# Binding the strands and loops of a nucleoside phosphorylase domain

The surface covered by this binder combines several strands, their neighboring loops and a helix near the end of the chain. It belongs to a nucleoside phosphorylase domain-containing protein from Campylobacterota, and the binder is a 64-residue miniprotein with three helices.

Target sequence: MILCAGRNETFDFAKPVGVGLVESAITLTQYILEEKPAFLFFVGTAGSYGKFAPLDILLSHNASNIELAFLQDACYTPLQTTIEAKIPHVSRGTTHPLVNVNSSNYITTNEALAKKMLENDRDIENMEFFSILSVANHFNLPCSGLFVVTNYCNENAHDDFLKNHAKAKELITLHVEKNMKI

Starting binder sequence: MEDYSDDERELLKFILKQLEDYNESDDEDDDEFFEKLEEEMKKKVKDNPNLRFIILFFQSIFFP

A model of the two together, with the target as the first chain:
């Protein structure tokens, strides 16, 4: 089952799960119970913490939920904040760079905090992938993600997202079409 | 519809098991293993084109 966030990020080949950690977890759980997929594959756009550039095509097998307040020593949590996909590790490599995703219900617009995310081994952010992997692992489903960068996580994040979003969706569609051929 | 999902589950389970056994093996013929695995995927997808989304998924795990 191929998944996307929905709203402005829809694809003919993907089921929309909703934007953010809460709606995506609820909707994906309903799809899994109704349709009983064998695997999950998430596609979406991402913000870069500085290592990757707009329109870079990236893959991921892990996500965290690290809040900006944690980077500022302003909170703690009893919850596990990092999750890995239930897939075999293969040393052969991937078609695109394999990166570490952070997810929260907010978009990072502070460049100094984005650099702290890099120091915490997070490369990009998206609003769903932590919930997608959490639900996938609950149901013992293998899951992977494809991300195209739209913006750096700085004060221009929203404007750069709007500028690059259409091209990022096109690159996602082209990747999916290319990688179904054998 | 359930026959389609069962075929998808069986192919996925087979490939995941092959990758797990490969990772636990001291087999030095990496290229031969992945070539054989790709040929088996092509055969099953040829017989059931609805399984092509599994190719997308496995290309996100490894590069053939």
């Amino acid at each position: 089952m191929i998944l996307c966030a929905g709203r402005n990020e829809t694809f003919d080949f993907a089921k929309p799960v909703g934007v953010g950690l809460v709606e995506s977890a609820i909707t994906l759980t309903q799809y899994i119970l109704e349709e009983k997929p064998a695997f999950l594959f998430f596609v979406g756009t991402a913000g870069s913490y500085g290592k990757f550039a707009p329109l870079d095509i990236l893959l991921s097998h892990n996500a965290s939920n690290i809040e900006l307040a944690f980077l500022q020593d302003a909170c703690y949590t009893p919850l596990q904040t990092t999750i890995e996909a239930k897939i075999p590790h293969v040393s052969r490599g991937t078609t695109h760079p394999l990166v570490n995703v952070n997810s929260s219900n907010y978009i990072t617009t502070n460049e100094a905090l984005a650099k702290k995310m890099l120091e915490n081994d997070r490369d990009i952010e998206n609003m769903e992938f932590f919930s997608i992997l959490s639900v996938a692992n609950h149901f013992n489903l293998p899951c992977s993600g494809l991300f195209v960068v739209t913006n750096y996580c700085n004060e221009n994040a929203h404007d750069d997202f709007l500028k690059n979003h259409a091209k990022a969706k096109e690159l996602i569609t082209l990747h999916v079409e290319k990688n179904m051929k054998i | 519809m359930e026959d389609y999902s069962d075929d998808e589950r069986e192919l996925l389970k087979f490939i995941l098991k092959q990758l797990e056994d490969y990772n636990e093996s001291d087999d030095e013929d990496d290229d031969e293993f992945f070539e054989k695995l790709e040929e088996e995927m092509k055969k099953k997808v040829k017989d059931n084109p609805n399984l092509r989304f599994i190719i997308l998924f496995f290309q996100s795990i490894f590069f053939p």

All structures and binding effects here are computed, and none has been tested experimentally. Each round makes replacements in the current lead, the best binder so far, and is compared with it.

## The third helix and the tail

Round 1 puts glutamine in place of Glu8 in the first helix, threonine in place of Ser60 and tyrosine in place of Phe62 in the third, and isoleucine in place of Phe63 in the tail. The variant ranks lower. Gln8 only grazes target Ala38 and Phe39, and binder Leu56 loses its backbone hydrogen bond to target Asn179. The other three replacements largely preserve their contacts, and no single cause stands out.

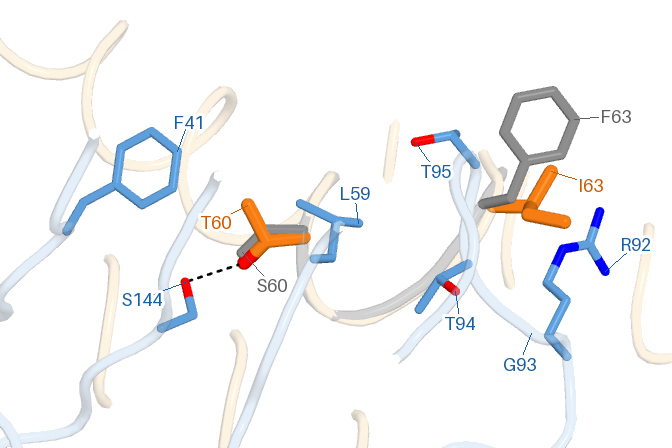
Thr60 and Ile63 near target Phe41, Arg92 and Thr95, with old side chains gray, new ones orange and target residues blue. These views use one predicted model apiece and draw its polar contacts as dashes; the text follows the consensus of the predictions, so the two can differ.

Round 2 tests threonine in place of Ser60 alone. Predicted affinity is lower. Both residues lie against target Phe41 and Leu59, but threonine trades hydrogen bonds with target His61 and Ser144 for bonds with Thr95 and His175. Its extra methyl group may shift the helix, since neighboring binder Ile61 leaves target Ile87.

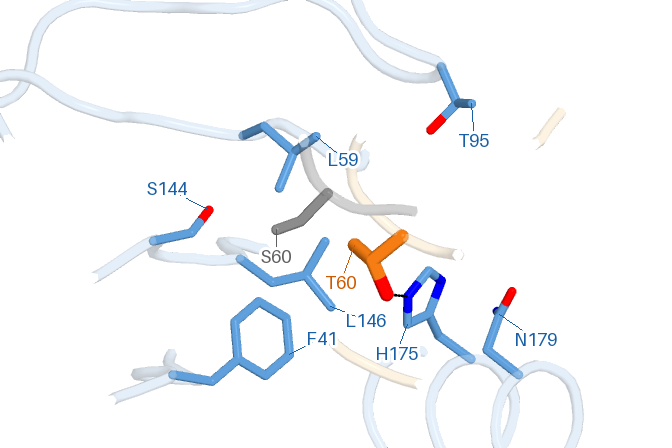
Threonine in place of Ser60, with target Phe41, Leu59 and His175.

Round 3 combines arginine in place of Gln59 in the third helix, tyrosine in place of Phe62 and leucine in place of Phe63. It outperforms the starting design in silico and becomes the current lead. Gln59 simply rests on target Asn179, whereas arginine also hydrogen-bonds to the backbone of Asn179 and Lys181. Tyr62 keeps its contact with target Val90, reaches Ile87 and Pro88, and bonds to the Pro88 backbone. Leu63 exchanges backbone bonds with target Arg92 and Gly93 for one with Thr95. The added hydrogen bonds plausibly help, although the three replacements share the credit.

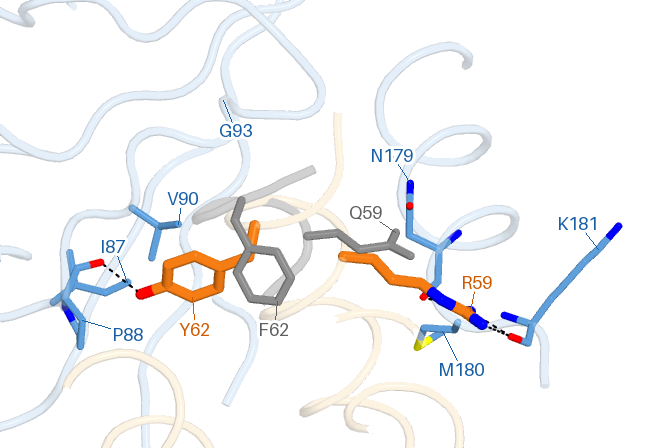
Arg59 and Tyr62 with target Asn179, Lys181, Pro88 and Val90.

## Contacts across the three helices

Round 4 places phenylalanine at Leu12 in the first helix, glutamine at Asp31 and tyrosine at Phe34 in the second, and methionine at Phe57 in the third. Predicted affinity is much lower. Phe12 loses target Ala38 and Phe39, and neutral Gln31 gives up the salt bridge to target Arg92. Tyr34 bonds to the Arg92 backbone but leaves Val90. Met57 keeps target Phe39 and Phe41 while losing Ile87, Pro142 and Cys143, suggesting that a flexible chain covers this patch less well than a ring.

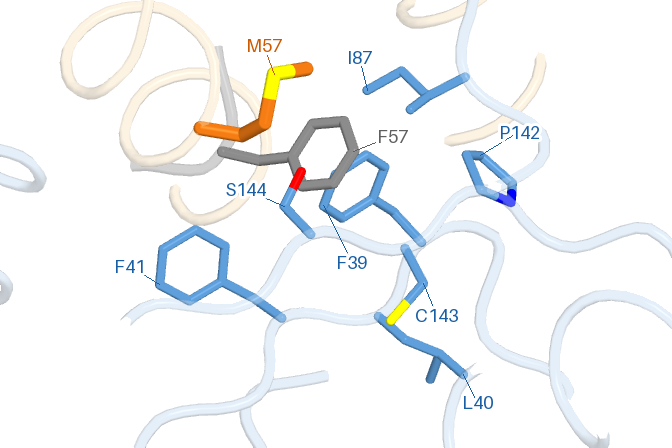
Methionine in place of Phe57, with target Phe39, Phe41, Ile87 and Pro142.

Round 5 has aspartate in place of Phe34, tyrosine in place of Arg52 in the third helix, and glutamine in place of Arg59. It ranks far lower, and no binding arrangement can be modeled reliably. In the lead, Phe34 covers target Val90 and Arg92, and Arg52 touches Met180. A charge beside Val90 could be costly. Glutamine at 59 is compatible with the starting complex, so that reversal seems an incomplete explanation.

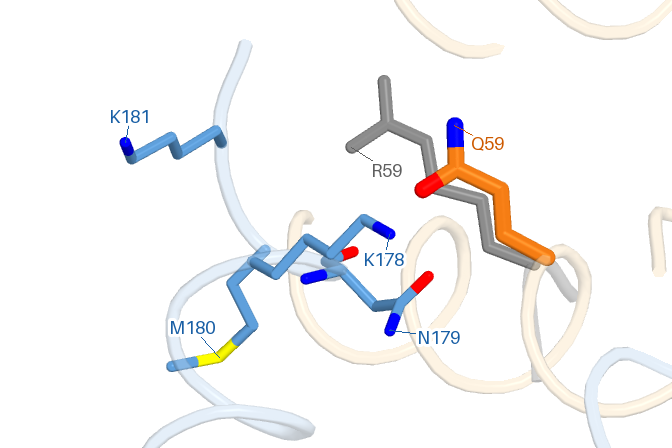
Glutamine in place of Arg59, overlaid on the earlier pose near target Asn179 and Lys181.

Round 6 makes one replacement, isoleucine in place of Arg59. This is predicted to be severely damaging, leaving the binder's placement uncertain. Isoleucine's side chain cannot donate hydrogen bonds to target Asn179 or Lys181. The site probably favors a long, polar residue, as both arginine and glutamine are.

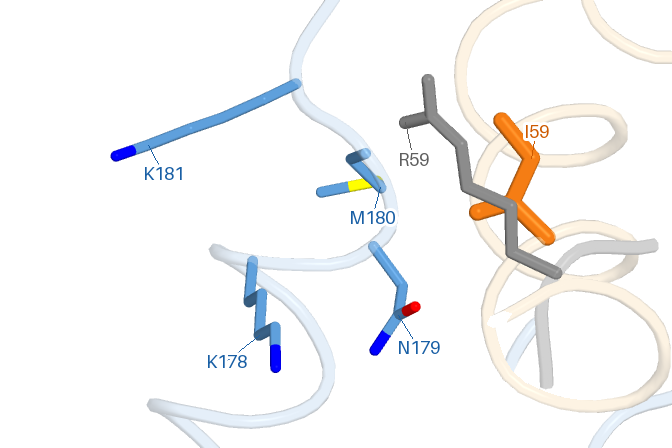
Isoleucine in place of Arg59, overlaid on the earlier pose near target Asn179 and Lys181.

Round 7 alters the third helix with proline in place of Ile55 and leucine in place of both Ser60 and Tyr62. The variant underperforms badly in silico and has no dependable pose. Ile55 only brushes target Asn179 and Ile182, but proline could disrupt the helix itself. The leucines also lack the hydroxyls that can bond to target His175 and Pro88.

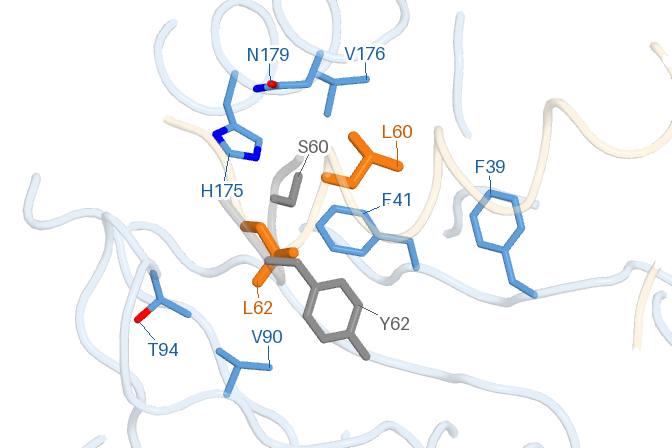
Leu60 and Leu62 with target Phe41, Val90 and His175.

Round 8 introduces methionine at Glu8, glutamate at Arg9 and serine at Glu20, all in the first helix, plus phenylalanine at Arg59. Predicted affinity is far lower, with no trustworthy model of the complex. In the lead, Glu8 touches target Ala38 and Phe39, Glu20 skims Pro88, and Arg9 bonds to the Lys36 backbone. Removing both arginines may leave two backbone sites without hydrogen-bond donors.

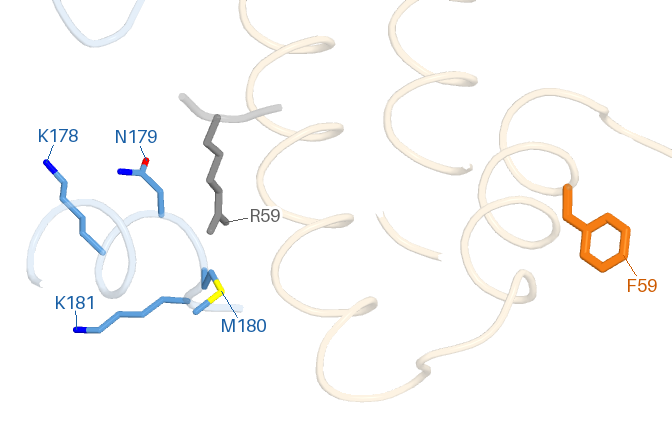
Phenylalanine in place of Arg59, overlaid on the earlier pose near target Asn179 and Lys181.

Round 9 uses lysine in place of both Glu8 and Arg9, and leucine in place of Phe34. It ranks much lower, and its position on the target is unresolved. Lysine retains arginine's charge but has less reach toward target Lys36, while leucine offers less surface to Val90 and Arg92. Without a reliable pose, these explanations remain tentative.

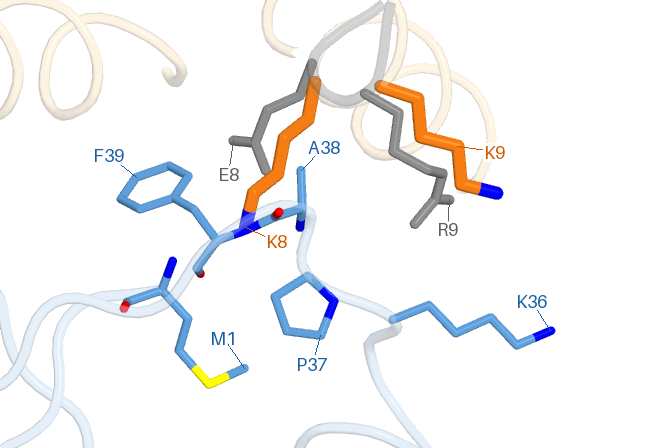
Lys8 and Lys9, overlaid on the earlier pose near target Lys36, Ala38 and Phe39.

## The pocket beside the target's terminal helix and its surroundings

Round 10 puts phenylalanine in place of Leu56 in the third helix. The replacement is predicted to be advantageous and is carried forward. Both side chains contact target Ile2, Phe41, Val176, Asn179 and Met180. The larger ring probably fills this mostly hydrophobic pocket better, even though the backbone bond to Asn179 disappears. Binder Tyr4 and Ile61 also gain backbone bonds, to target Glu35 and Thr95 respectively.

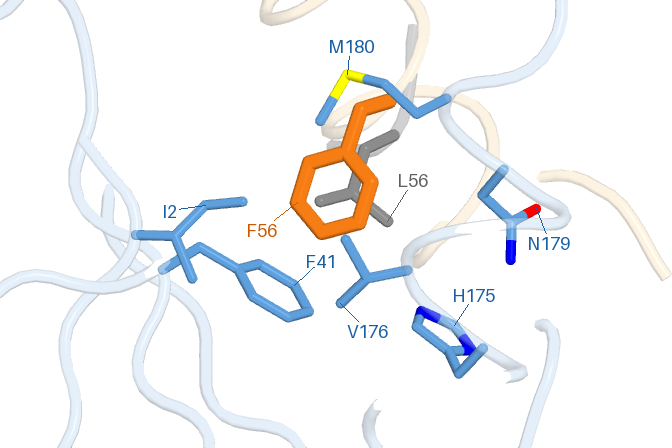
Phenylalanine in place of Leu56, among target Ile2, Phe41, Val176 and Met180.

Round 11 brings phenylalanine in place of Leu16 and arginine in place of Glu20 in the first helix, valine in place of Asp30 in the second, and glutamine in place of Phe53 in the third. Predicted affinity is higher, making this the current lead. Phe16 presents a broader surface to the same target prolines, Pro88 and Pro142. Val30 settles against target Arg92 and Gly93, where aspartate only grazed Arg92. Gln53 retains target Phe39 and Met180, while Arg20 gives up the contact with Pro88. Better loop packing may explain the gain, but no replacement is isolated.

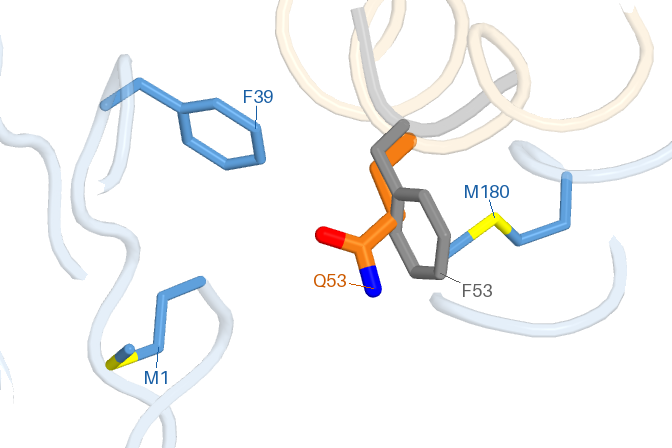
Glutamine in place of Phe53, with target Met1, Phe39 and Met180.

Round 12 places tyrosine at Ser5, leucine at Asp7 and aspartate at Asn23 in the first helix, with methionine at Phe56. The combination is predicted to be highly damaging. Tyr5 touches target Lys36, position 7 stays clear of the target, and Asp23 bonds to Ser91 and Arg92 instead of His89 and Ser91. Met56, however, leaves target Ile2, Phe41, Val176 and Asn179, touching only Met180 and Lys181. The vacated pocket may outweigh the new polar contacts.

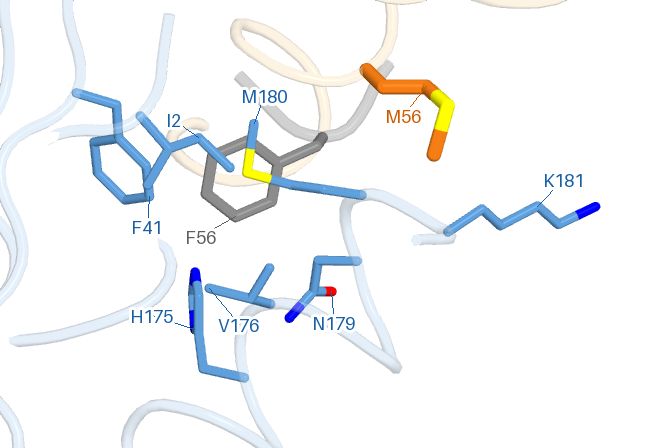
Methionine in place of Phe56, with target Ile2, Phe41, Met180 and Lys181.

Round 13 tries isoleucine in place of Leu19 in the first helix, lysine in place of Glu40 in the second, and threonine in place of Ser60. The set is predicted to be tolerated, ranking about level, and the lead stays. Position 19 remains marginal to the target loop, and position 40 makes no lasting contact. Thr60 preserves serine's packing on target Phe41 and its bond to His175. Threonine's cost may therefore depend on its surroundings.

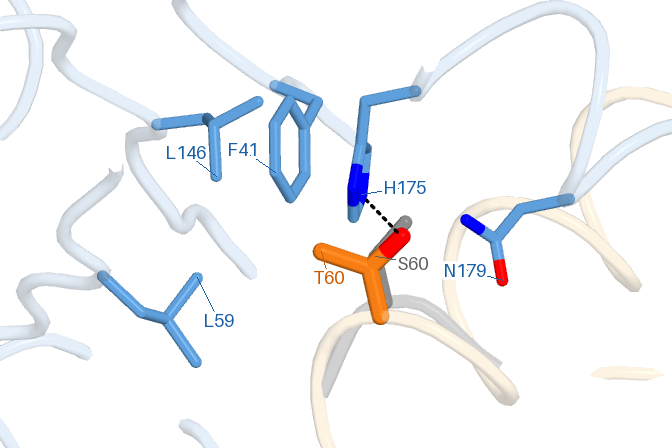
Threonine in place of Ser60, with target Phe41 and His175.

Round 14 combines lysine in place of both Arg9 and Arg59, methionine in place of Phe56, and threonine in place of Ser60. It underperforms in silico. Lys9 loses target Lys36, and Lys59 keeps the backbone bond to Lys181 but loses that to Asn179. Thr60 still bonds to target His175. Met56 retains the pocket contacts here, so methionine can occupy the site. The lost arginine bonds suggest that positive charge alone is insufficient.

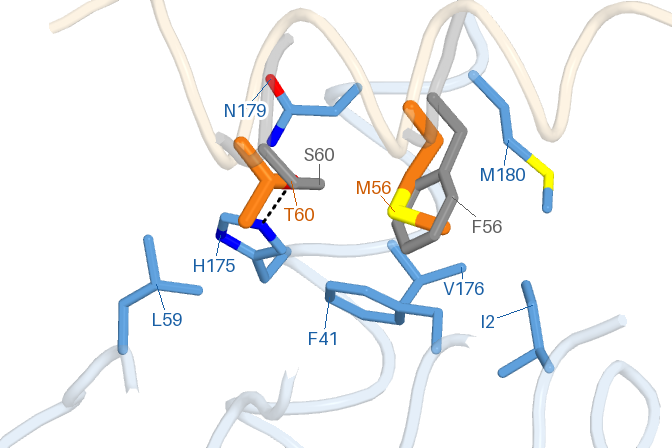
Met56 and Thr60 with target Ile2, Phe41, His175 and Met180.

## The edges of the interface

Round 15 has glutamate in place of Leu19, tyrosine in place of Asn23, serine in place of Glu28 in the following loop, and proline in place of Arg59. It ranks far lower, with no credible docking arrangement. Leu19 and Glu28 touch the target only lightly in the lead, but Asn23 bonds to the backbone of target His89 and Ser91. Proline cannot supply Arg59's hydrogen bonds and may also bend the helix.

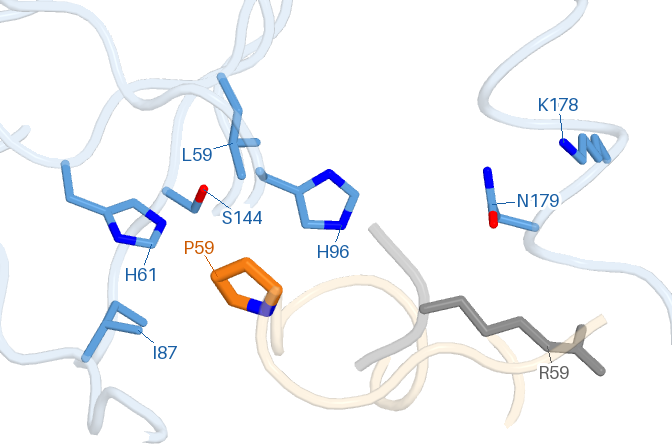
Proline in place of Arg59, overlaid on the earlier pose near target Leu59, His61 and Asn179.

Round 16 tests tyrosine in place of Arg9. Predicted affinity is lower. Arginine lies against target Lys36 and Ala38 and bonds to the Lys36 backbone, whereas tyrosine merely brushes Ala38. The rigid ring seems unable to reproduce arginine's reach and hydrogen bonding.

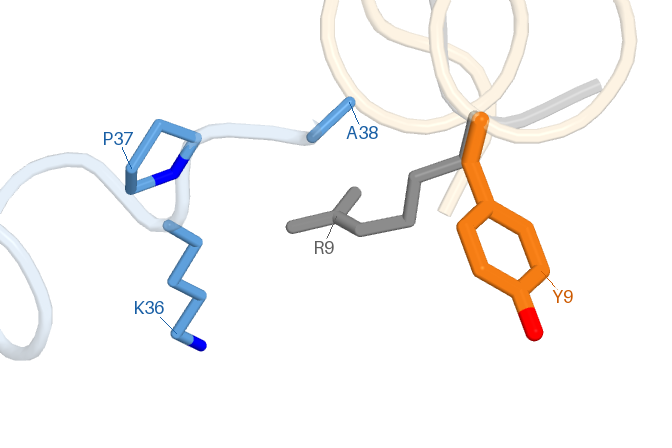
Tyrosine in place of Arg9, with target Lys36, Pro37 and Ala38.

## The interface as a whole

The best design overall comes from round 11 and carries the replacements of rounds 3, 10 and 11. It ranks far above the start, with a confidently predicted interface.

Final binder sequence: MEDYSDDERELLKFIFKQLRDYNESDDEDVDEFFEKLEEEMKKKVKDNPNLRQIIFFFRSIYLP

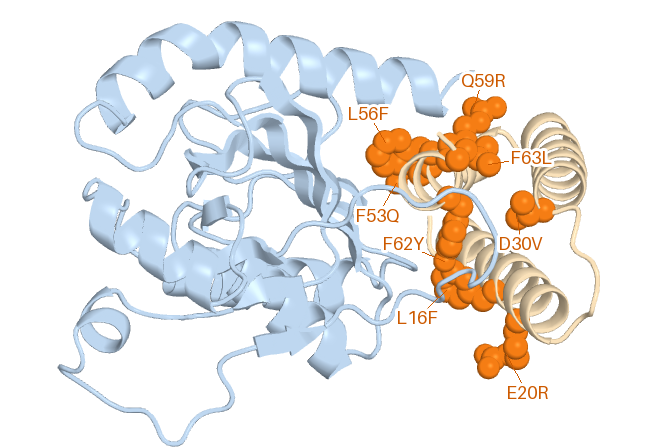
The final complex, with the target pale blue, the binder pale orange and side chains that differ from the start as orange spheres.

The predictions favor a hydrophobic center on the binder's third helix. Phenylalanine at 56 suits the pocket around target Ile2, Phe41, Val176 and Met180, and Phe57 covers target Phe39, Phe41, Ile87 and Pro142. Around this center, they favor hydrogen bonds to the target backbone, from Arg59 to Asn179 and Lys181 and from Arg9 to Lys36. Small, polar serine is the safest choice at 60.

Binder Phe16, Asn23, Val30, Phe34 and Tyr62 hold the target loop from Pro88 to Gly93 through packing and hydrogen bonds, though the evidence for them comes from combined replacements. The predictions argue against a nonpolar residue at 59 or tyrosine at 9. More tentatively, they discourage lysine at either position, methionine at 56 or 57, removal of the ring at 34, and proline within the third helix.